Side-chain substitutions in a nanobody directed against HypA

An aspartate in a loop near the C terminus lends its negative charge to one end of the site studied here, which also spans a β-strand and the end of a helix. The target is the hydrogenase maturation factor HypA from Alteribacter, and the binder is a 125-residue nanobody. All structures and binding effects, however plausible, are computed rather than measured.

Target sequence: MHEWGLMQEIIRIVSEEAALSGIVEVTEIEIIAGEWCNVLPDALALAFDCIREEIRSGVITKSTVLVLRIEPALAKCRQCGHTFTPDYRLALCPSCGLAVAALISGETFRVNSFEGRDFNEN

Starting nanobody: QVQLQESGGGLVQAGGSLRLSCAASGGTSSIALMGWFRQAPGKEREFVAASVWNSGRLYYADSVRGRFTISRDNAKNTVYLEMNSLKPEDTAVYYCAASEKFTNRVYDESRWDFWGQGTQVTVSS

In silico complex, binder last:
């Protein structure tokens, strides 16, 4: 599954950065995913849940939460400047009908942040 | 609740040095991150430096790297900002900030829970 491989890479990157900062437990991972970034949010969340249940060591624990922020897709017509929600055909402006629109949001995919603690509670 | 008090601001000539202090009180055992932001007239508040409280990992804005040093004294619950080779562009109100959780987005002011009232630093040419 595409989202499974992405989530494994996300966890690897966050774990490396957490270690460099002296973080012993990651409490939250925040991801921004655009509607058109070729990632299914539900599949990504499922991948996280499955990988979290299999983790045996490291800074990701069964208490670590995933926060997904969905970036809506927006397009803007280059001819008339109309901003609209694109469909699968992207190209058609609903105001003027011309196929000159450009996507202005909806393609982001990144780890926006993570949170953690730098001490163990015992 | 954590309270922060800055001191050490003032007027200094370009090329000079200044040391800011920020003392934390109330609930300080829960602090994970302490640092400094600044706001110049007509500009948005920007990140300057931060220290992860237990590990001591340090962060600096590119504009101050090599000139400013953040340090901490855990016994006094105090952080310091040693500012050297000061430039007129460093003129700003400097704010101490703290958070009860670590974030890797130290530059994002919305991730910080507690703020001091600020101290003015003015660098004359």
């Amino acid at each position: 599954m595409h989202e499974w491989g992405l989530m494994q890479e996300i966890i690897r990157i966050v774990s490396e950065e957490a270690a460099l900062s002296g973080i012993v437990e990651v409490t939250e991972i925040e991801i921004i995913a655009g509607e058109w970034c070729n990632v299914l949010p539900d599949a990504l969340a499922l991948a996280f849940d499955c990988i979290r249940e299999e983790i045996r060591s490291g800074v990701i624990t069964k208490s670590t939460v995933l926060v997904l922020r969905i970036e809506p897709a927006l397009a803007k017509c280059r001819q008339c400047g109309h901003t609209f929600t694109p469909d699968y055909r992207l190209a058609l402006c609903p105001s003027c009908g011309l196929a000159v629109a450009a996507l202005i949001s909806g393609e982001t995919f990144r780890v926006n942040s993570f949170e953690g603690r730098d001490f163990n509670e015992n | 609740q954590v309270q922060l008090q800055e001191s050490g601001g003032g007027l200094v000539q370009a090329g000079g040095s200044l040391r800011l202090s920020c003392a934390a009180s109330g609930g300080t055992s829960s602090i994970a991150l302490m640092g400094w932001f600044r706001q110049a007239p007509g500009k948005e508040r920007e990140f300057v430096a931060a220290s992860v409280w237990n590990s001591g990992r340090l962060y600096y804005a590119d504009s101050v790297r090599g000139r400013f040093t953040i340090s901490r004294d855990n016994a006094k619950n105090t952080v310091y900002l040693e500012m050297n080779s000061l430039k007129p562009e460093d003129t700003a109100v400097y704010y101490c900030a703290a958070s009860e959780k670590f974030t890797n987005r130290v530059y994002d002011e919305s991730r910080w829970d507690f703020w001091g009232q600020g101290t003015q630093v003015t660098v004359s040419s």

Numbering is sequential along each chain and follows no antibody scheme. Initially, the nanobody's CDR2 meets the aspartate, D118, and target residues L20 and S21, while CDR3 lies along the target's N112 to G116. Every substitution is in the nanobody, and each design is compared with the best so far, called the reference.

The W53K and K101Y design is predicted to be far less able to bind HypA. In the reference, W53 of CDR2 grazes target D118 and K101 of CDR3 rests against target E115. The variant has no reliable pose. Removing a positive charge beside E115 may outweigh adding one near D118, but the two effects cannot be separated.

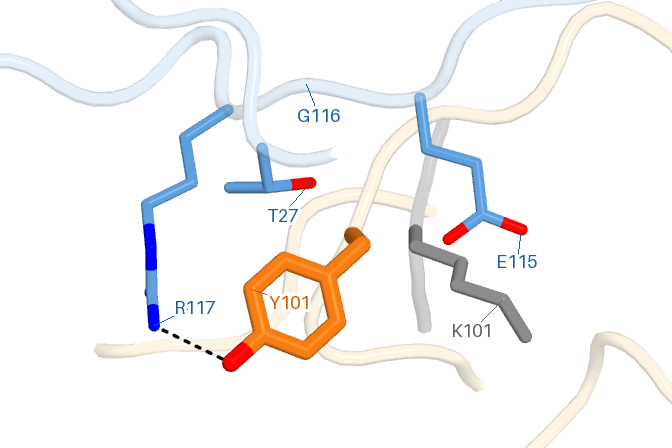
K101Y near target E115 and G116, with the old side chain gray, the new one orange and target residues blue. Throughout, dashed lines are the polar contacts of just the one model drawn; some don't hold up in repeat predictions, and the text doesn't count them.

Relative to the reference, V52I with N54L seems to disfavor complex formation strongly in the model. Both CDR2 residues originally pack against target D118, and N54 also hydrogen-bonds to it. Leucine has no polar side chain to offer a carboxylate, which may help explain why no dependable complex emerges.

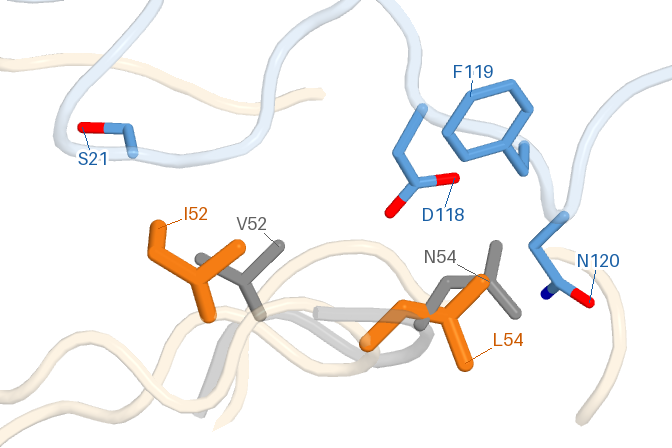
N54L and V52I near target S21, D118 and F119.

F102L with R111K is predicted to weaken binding. In CDR3, F102 lies against target S21, I23, F114 and G116, while R111 forms a salt bridge with E30 and a hydrogen bond with S113. The variant's placement is uncertain. Keeping hydrophobicity and charge is apparently insufficient, perhaps because the ring's breadth or the guanidinium's geometry matters.

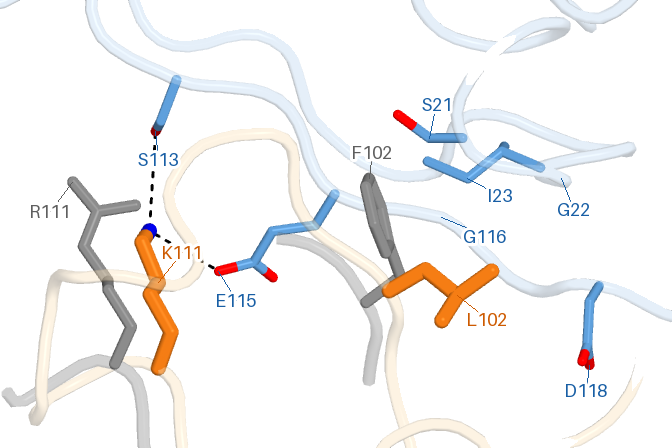
F102L and R111K near target S21, I23, S113 and E115.

W53R and N54K together boost predicted affinity. R53 forms a salt bridge with target D118, which tryptophan only brushed, and K54 packs against G22 and D118 in place of asparagine's hydrogen bonds. Binder S55 now rests on S21, although S55 and R57 lose hydrogen bonds to the target backbone and V52 leaves D118. Positive charge plausibly suits this acidic loop, and the design becomes the reference.

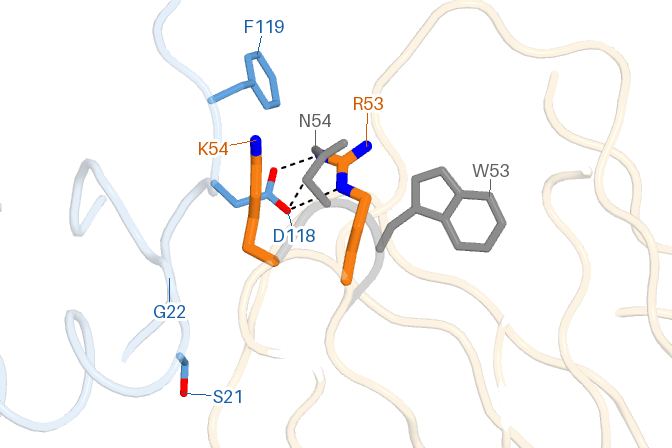
N54K and W53R near target G22 and D118.

For A32K with R105H, the predicted outcome is a large loss of affinity. A32 in CDR1 lightly touches target D118, and R105 in CDR3 hydrogen-bonds to N112 and packs against N112 and S113. No convincing pose remains. Histidine may lack the reach of arginine, or lysine may crowd the space that alanine occupied.

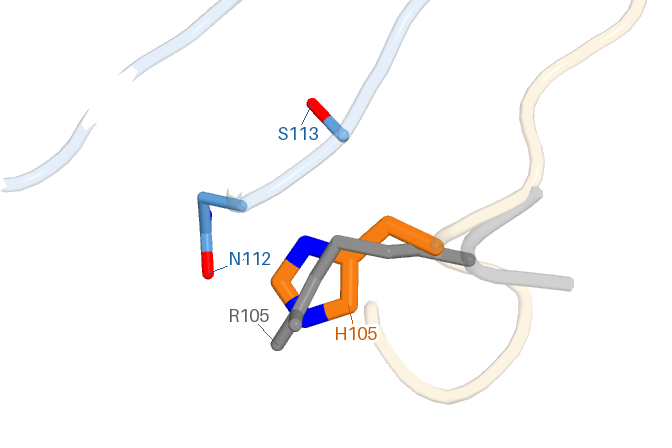
R105H beside target N112 and S113.

The expected consequence of R53Q with R105Y is weakened binding. Neutral Q53 loses the salt bridge to target D118 and finds no lasting contact, while Y105 retains packing on S113 but gives up N112. Either lost polar interaction could account for the decline.

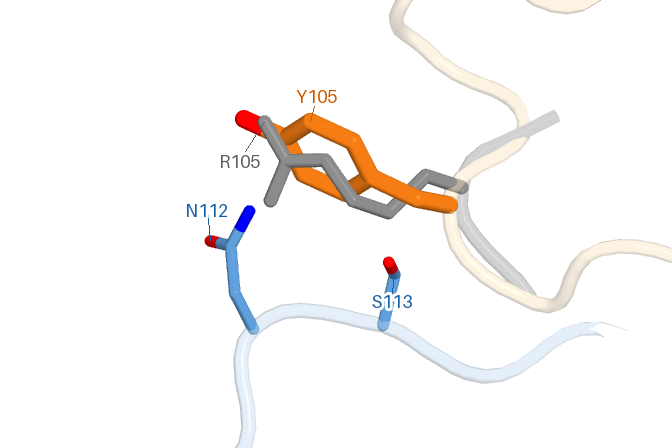
R105Y beside target N112 and S113.

The S55Q and R111Y design is predicted to bind far less well. Where S55 packed on target S21, glutamine merely skims G22. Tyrosine hydrogen-bonds to E30, but loses the salt bridges that the reference's R111 makes with E30 and E115, along with its bond to S113. K54 also loses its packing. New contacts from binder R53, R57 and Y59 apparently do not compensate, and a neutral ring seems a poor match for the glutamates.

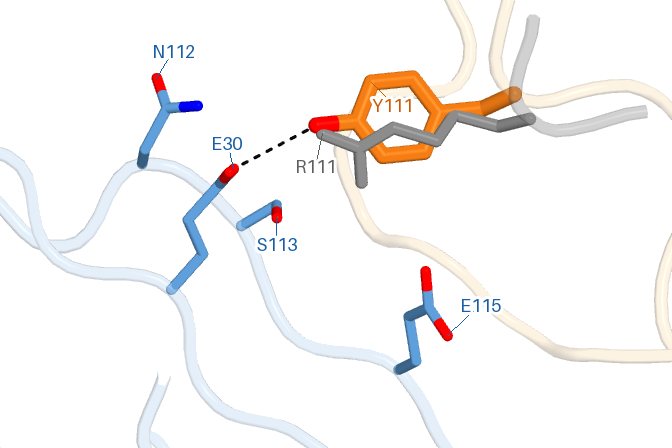
R111Y near target E30, S113 and E115.

K54S with T103A is computed to disfavor the complex heavily. K54 lies against target G22 and D118, whereas T103 of CDR3 has only glancing contact with F114 and E115. The variant cannot be placed with confidence. Serine lacks lysine's length and charge, though alanine could also alter the shape of CDR3.

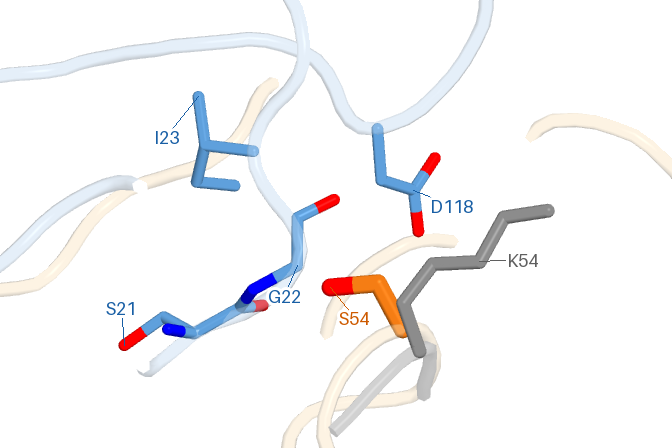
K54S, laid onto the earlier design's pose, near target G22 and D118.

K54Y with R105S is predicted to weaken binding greatly. The pair removes the lysine that meets target G22 and D118 and the arginine that meets N112 and S113, leaving no credible pose. Losing long, positive side chains at separate parts of an acidic surface is a plausible cause.

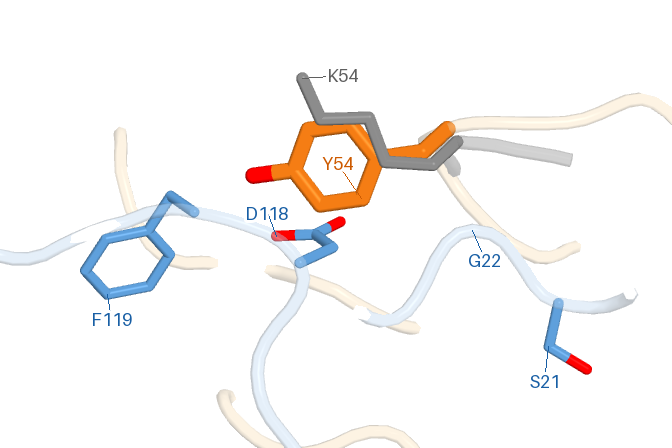
K54Y, laid onto the earlier design's pose, near target G22 and D118.

R57L and F102G severely compromise predicted affinity. R57 is now only marginally in contact with target S21, but F102 covers S21, I23 and F114 and pairs its backbone with G116. The model finds no settled arrangement. Glycine would vacate this largely hydrophobic patch and loosen CDR3, making it the likelier, though unproven, cause.

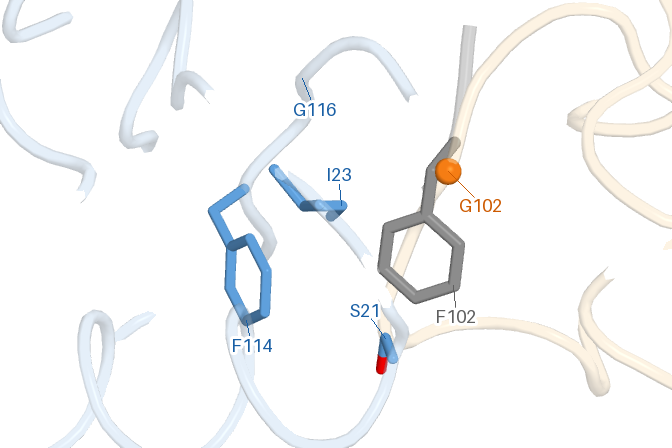
F102G near target S21, I23, F114 and G116.

For S29F with G56P, the prediction is a gain of affinity. Neither position 29 in CDR1 nor position 56 in CDR2 touches the target steadily, before or after, so direct contacts do not explain the result. Nearby, S55 gains a hydrogen bond to the backbone of target L20 and R57 packs on L20, while K54 leaves G22. Proline may stiffen CDR2 in a useful shape. Both substitutions enter the reference.

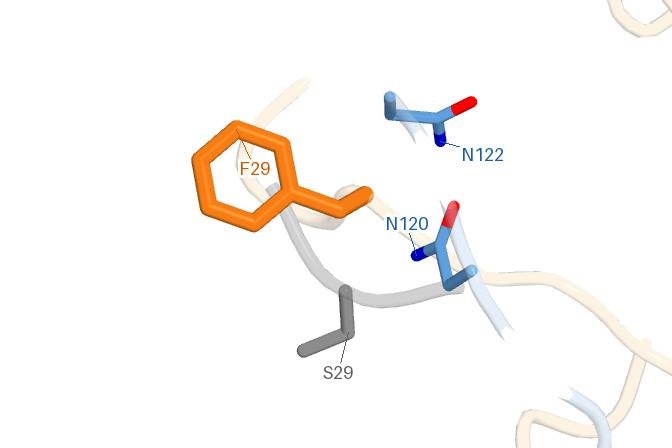
S29F near target N120 and N122, with the old binder laid onto the new pose.

The modelled consequence of F29L with S30P is strengthened binding. These CDR1 positions previously had no persistent contact, and both now pack against target F119. Binder N104 also gains a backbone hydrogen bond with F114. Leucine and proline offer nonpolar surfaces that plausibly suit the F119 ring, and this design becomes the reference.

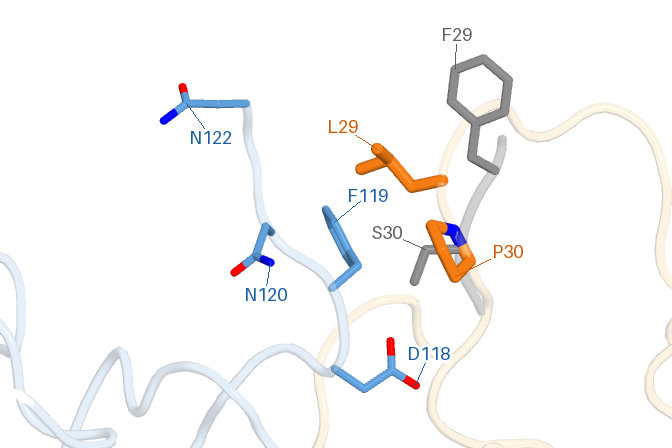
S30P and F29L near target D118 and F119.

The F102L and N104L design is expected to be much less able to bind. Besides shrinking the ring that covers target S21, I23 and F114, it replaces an asparagine that packs on S113 and F114 and hydrogen-bonds to the F114 backbone. No trustworthy pose results. Leucine retains its main-chain groups but cannot supply a side-chain hydrogen bond to the strand.

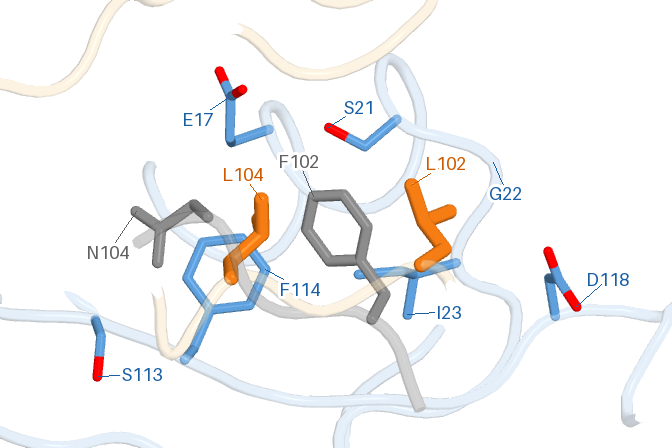
F102L and N104L near target S21, I23, S113 and F114.

Relative to the reference, P30S with A32N seems strongly unfavorable in the model. P30 packs on target F119 and A32 sits at the fringe of D118, whereas the variant has no well-defined position. Serine gives up proline's rigidity, and asparagine may be too large for position 32.

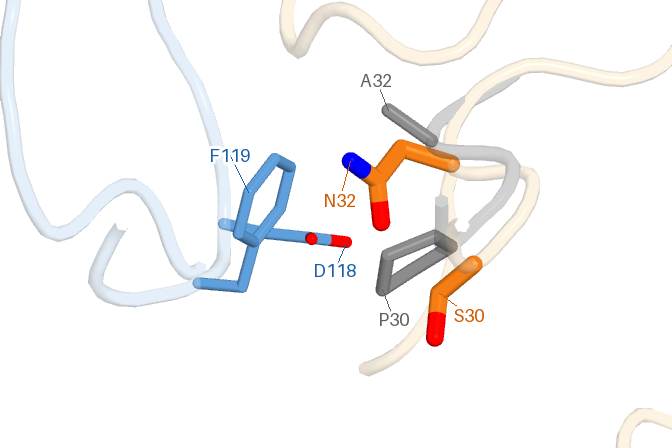
P30S and A32N, laid onto the earlier design's pose, near target D118 and F119.

S55L with N104L is predicted to weaken binding sharply. S55 packs on target S21 and hydrogen-bonds to the L20 backbone, much as N104 does at F114. The complex is no longer modelled reliably, possibly because nonpolar side chains now face backbone groups that need polar partners.

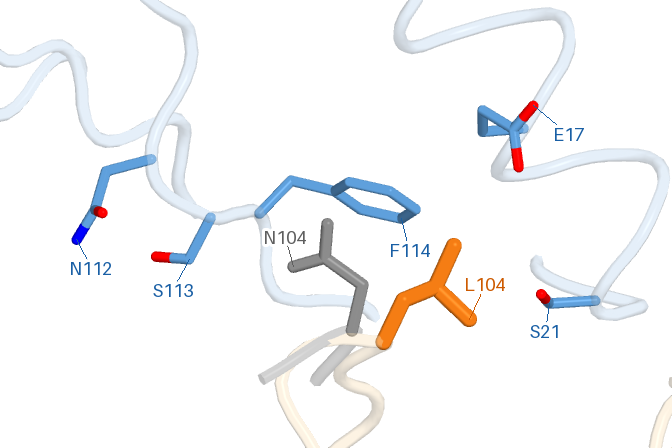
N104L, laid onto the earlier design's pose, near target S113 and F114.

L29F and P30L compromise predicted affinity. L30 still packs on target F119, as proline did, but F29 loses the contact made by leucine. Since both replacements are hydrophobic, fit or loop shape seems to matter more here than nonpolar bulk.

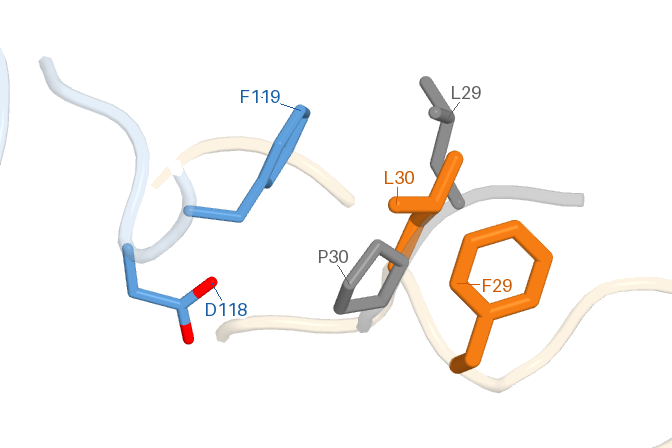
P30L and L29F near target D118 and F119.

For P30S with N104D, the predicted outcome is a loss of affinity. S30 still touches target F119, but binder L29 no longer does. D104 keeps its packing on S113 and F114 and a bond to the F114 backbone, yet the main-chain pairing disappears. Proline may help position L29, and aspartate may be unwelcome on an already acidic surface.

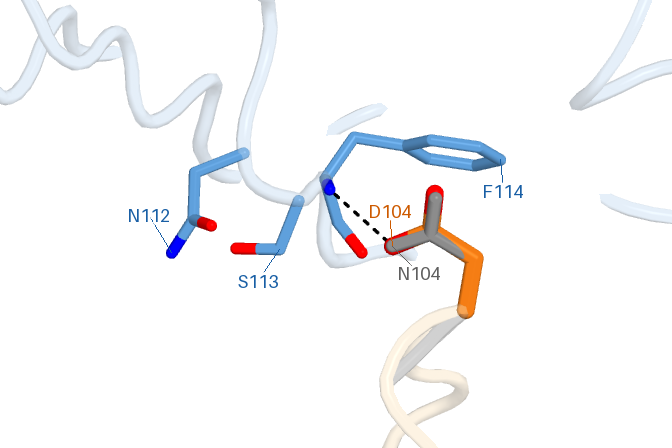
N104D beside target N112, S113 and F114.

The expected consequence of V52L with F102N is greatly weakened binding. V52 only brushes target S21, while F102 packs on S21, I23 and F114. No secure pose is found. A small polar amide is probably a poor replacement for the ring, although the larger leucine may contribute.

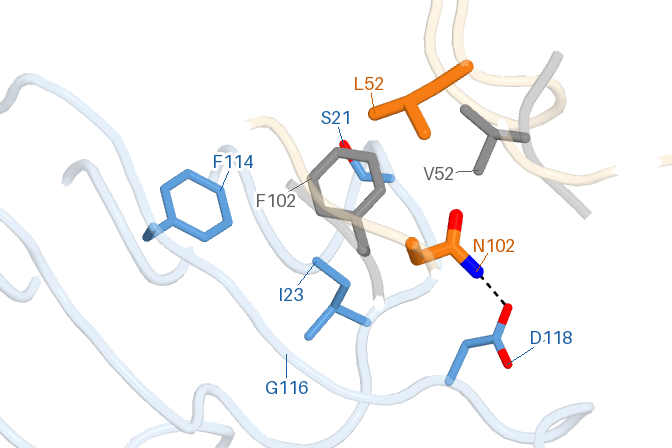
F102N and V52L near target S21, I23 and F114.

The best design overall is the reference established by F29L and S30P, which differs from the start by S29L, S30P, W53R, N54K and G56P. It is predicted to bind far better than the starting nanobody, with moderate confidence in the modelled interface.

Final nanobody: QVQLQESGGGLVQAGGSLRLSCAASGGTLPIALMGWFRQAPGKEREFVAASVRKSPRLYYADSVRGRFTISRDNAKNTVYLEMNSLKPEDTAVYYCAASEKFTNRVYDESRWDFWGQGTQVTVSS

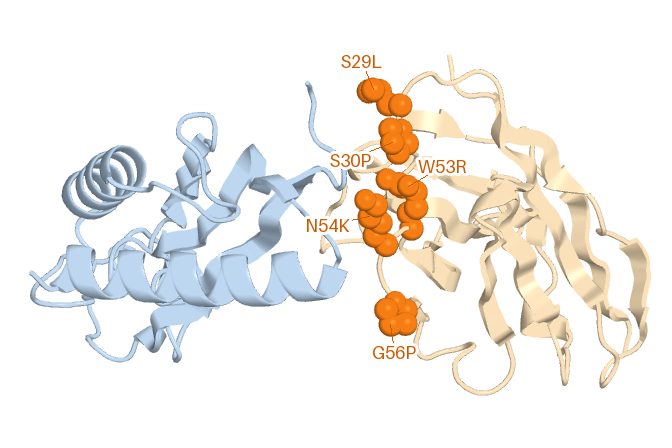
The whole final complex, with the target pale blue, the binder pale orange and side chains that differ from the start as orange spheres.

Because the substitutions come in pairs, preferences at single positions remain inferences. Along the target strand, the predictions favor the original CDR3: aromatic F102 against S21, I23 and F114, neutral polar N104 bonded to the F114 backbone, R105 at N112 and S113, and R111 bridging E30 and E115. At target D118 they favor the long, positive R53 and K54. At the helix they favor a small polar S55 beside L20 and S21, followed by P56 and by R57, which in the final model forms a salt bridge with E17. Target F119 is best met by nonpolar L29 and P30. The predictions argue against shrinking F102, placing leucine at binder positions 55 or 104, enlarging A32 or V52, and removing the positive charges that face the target's carboxylates.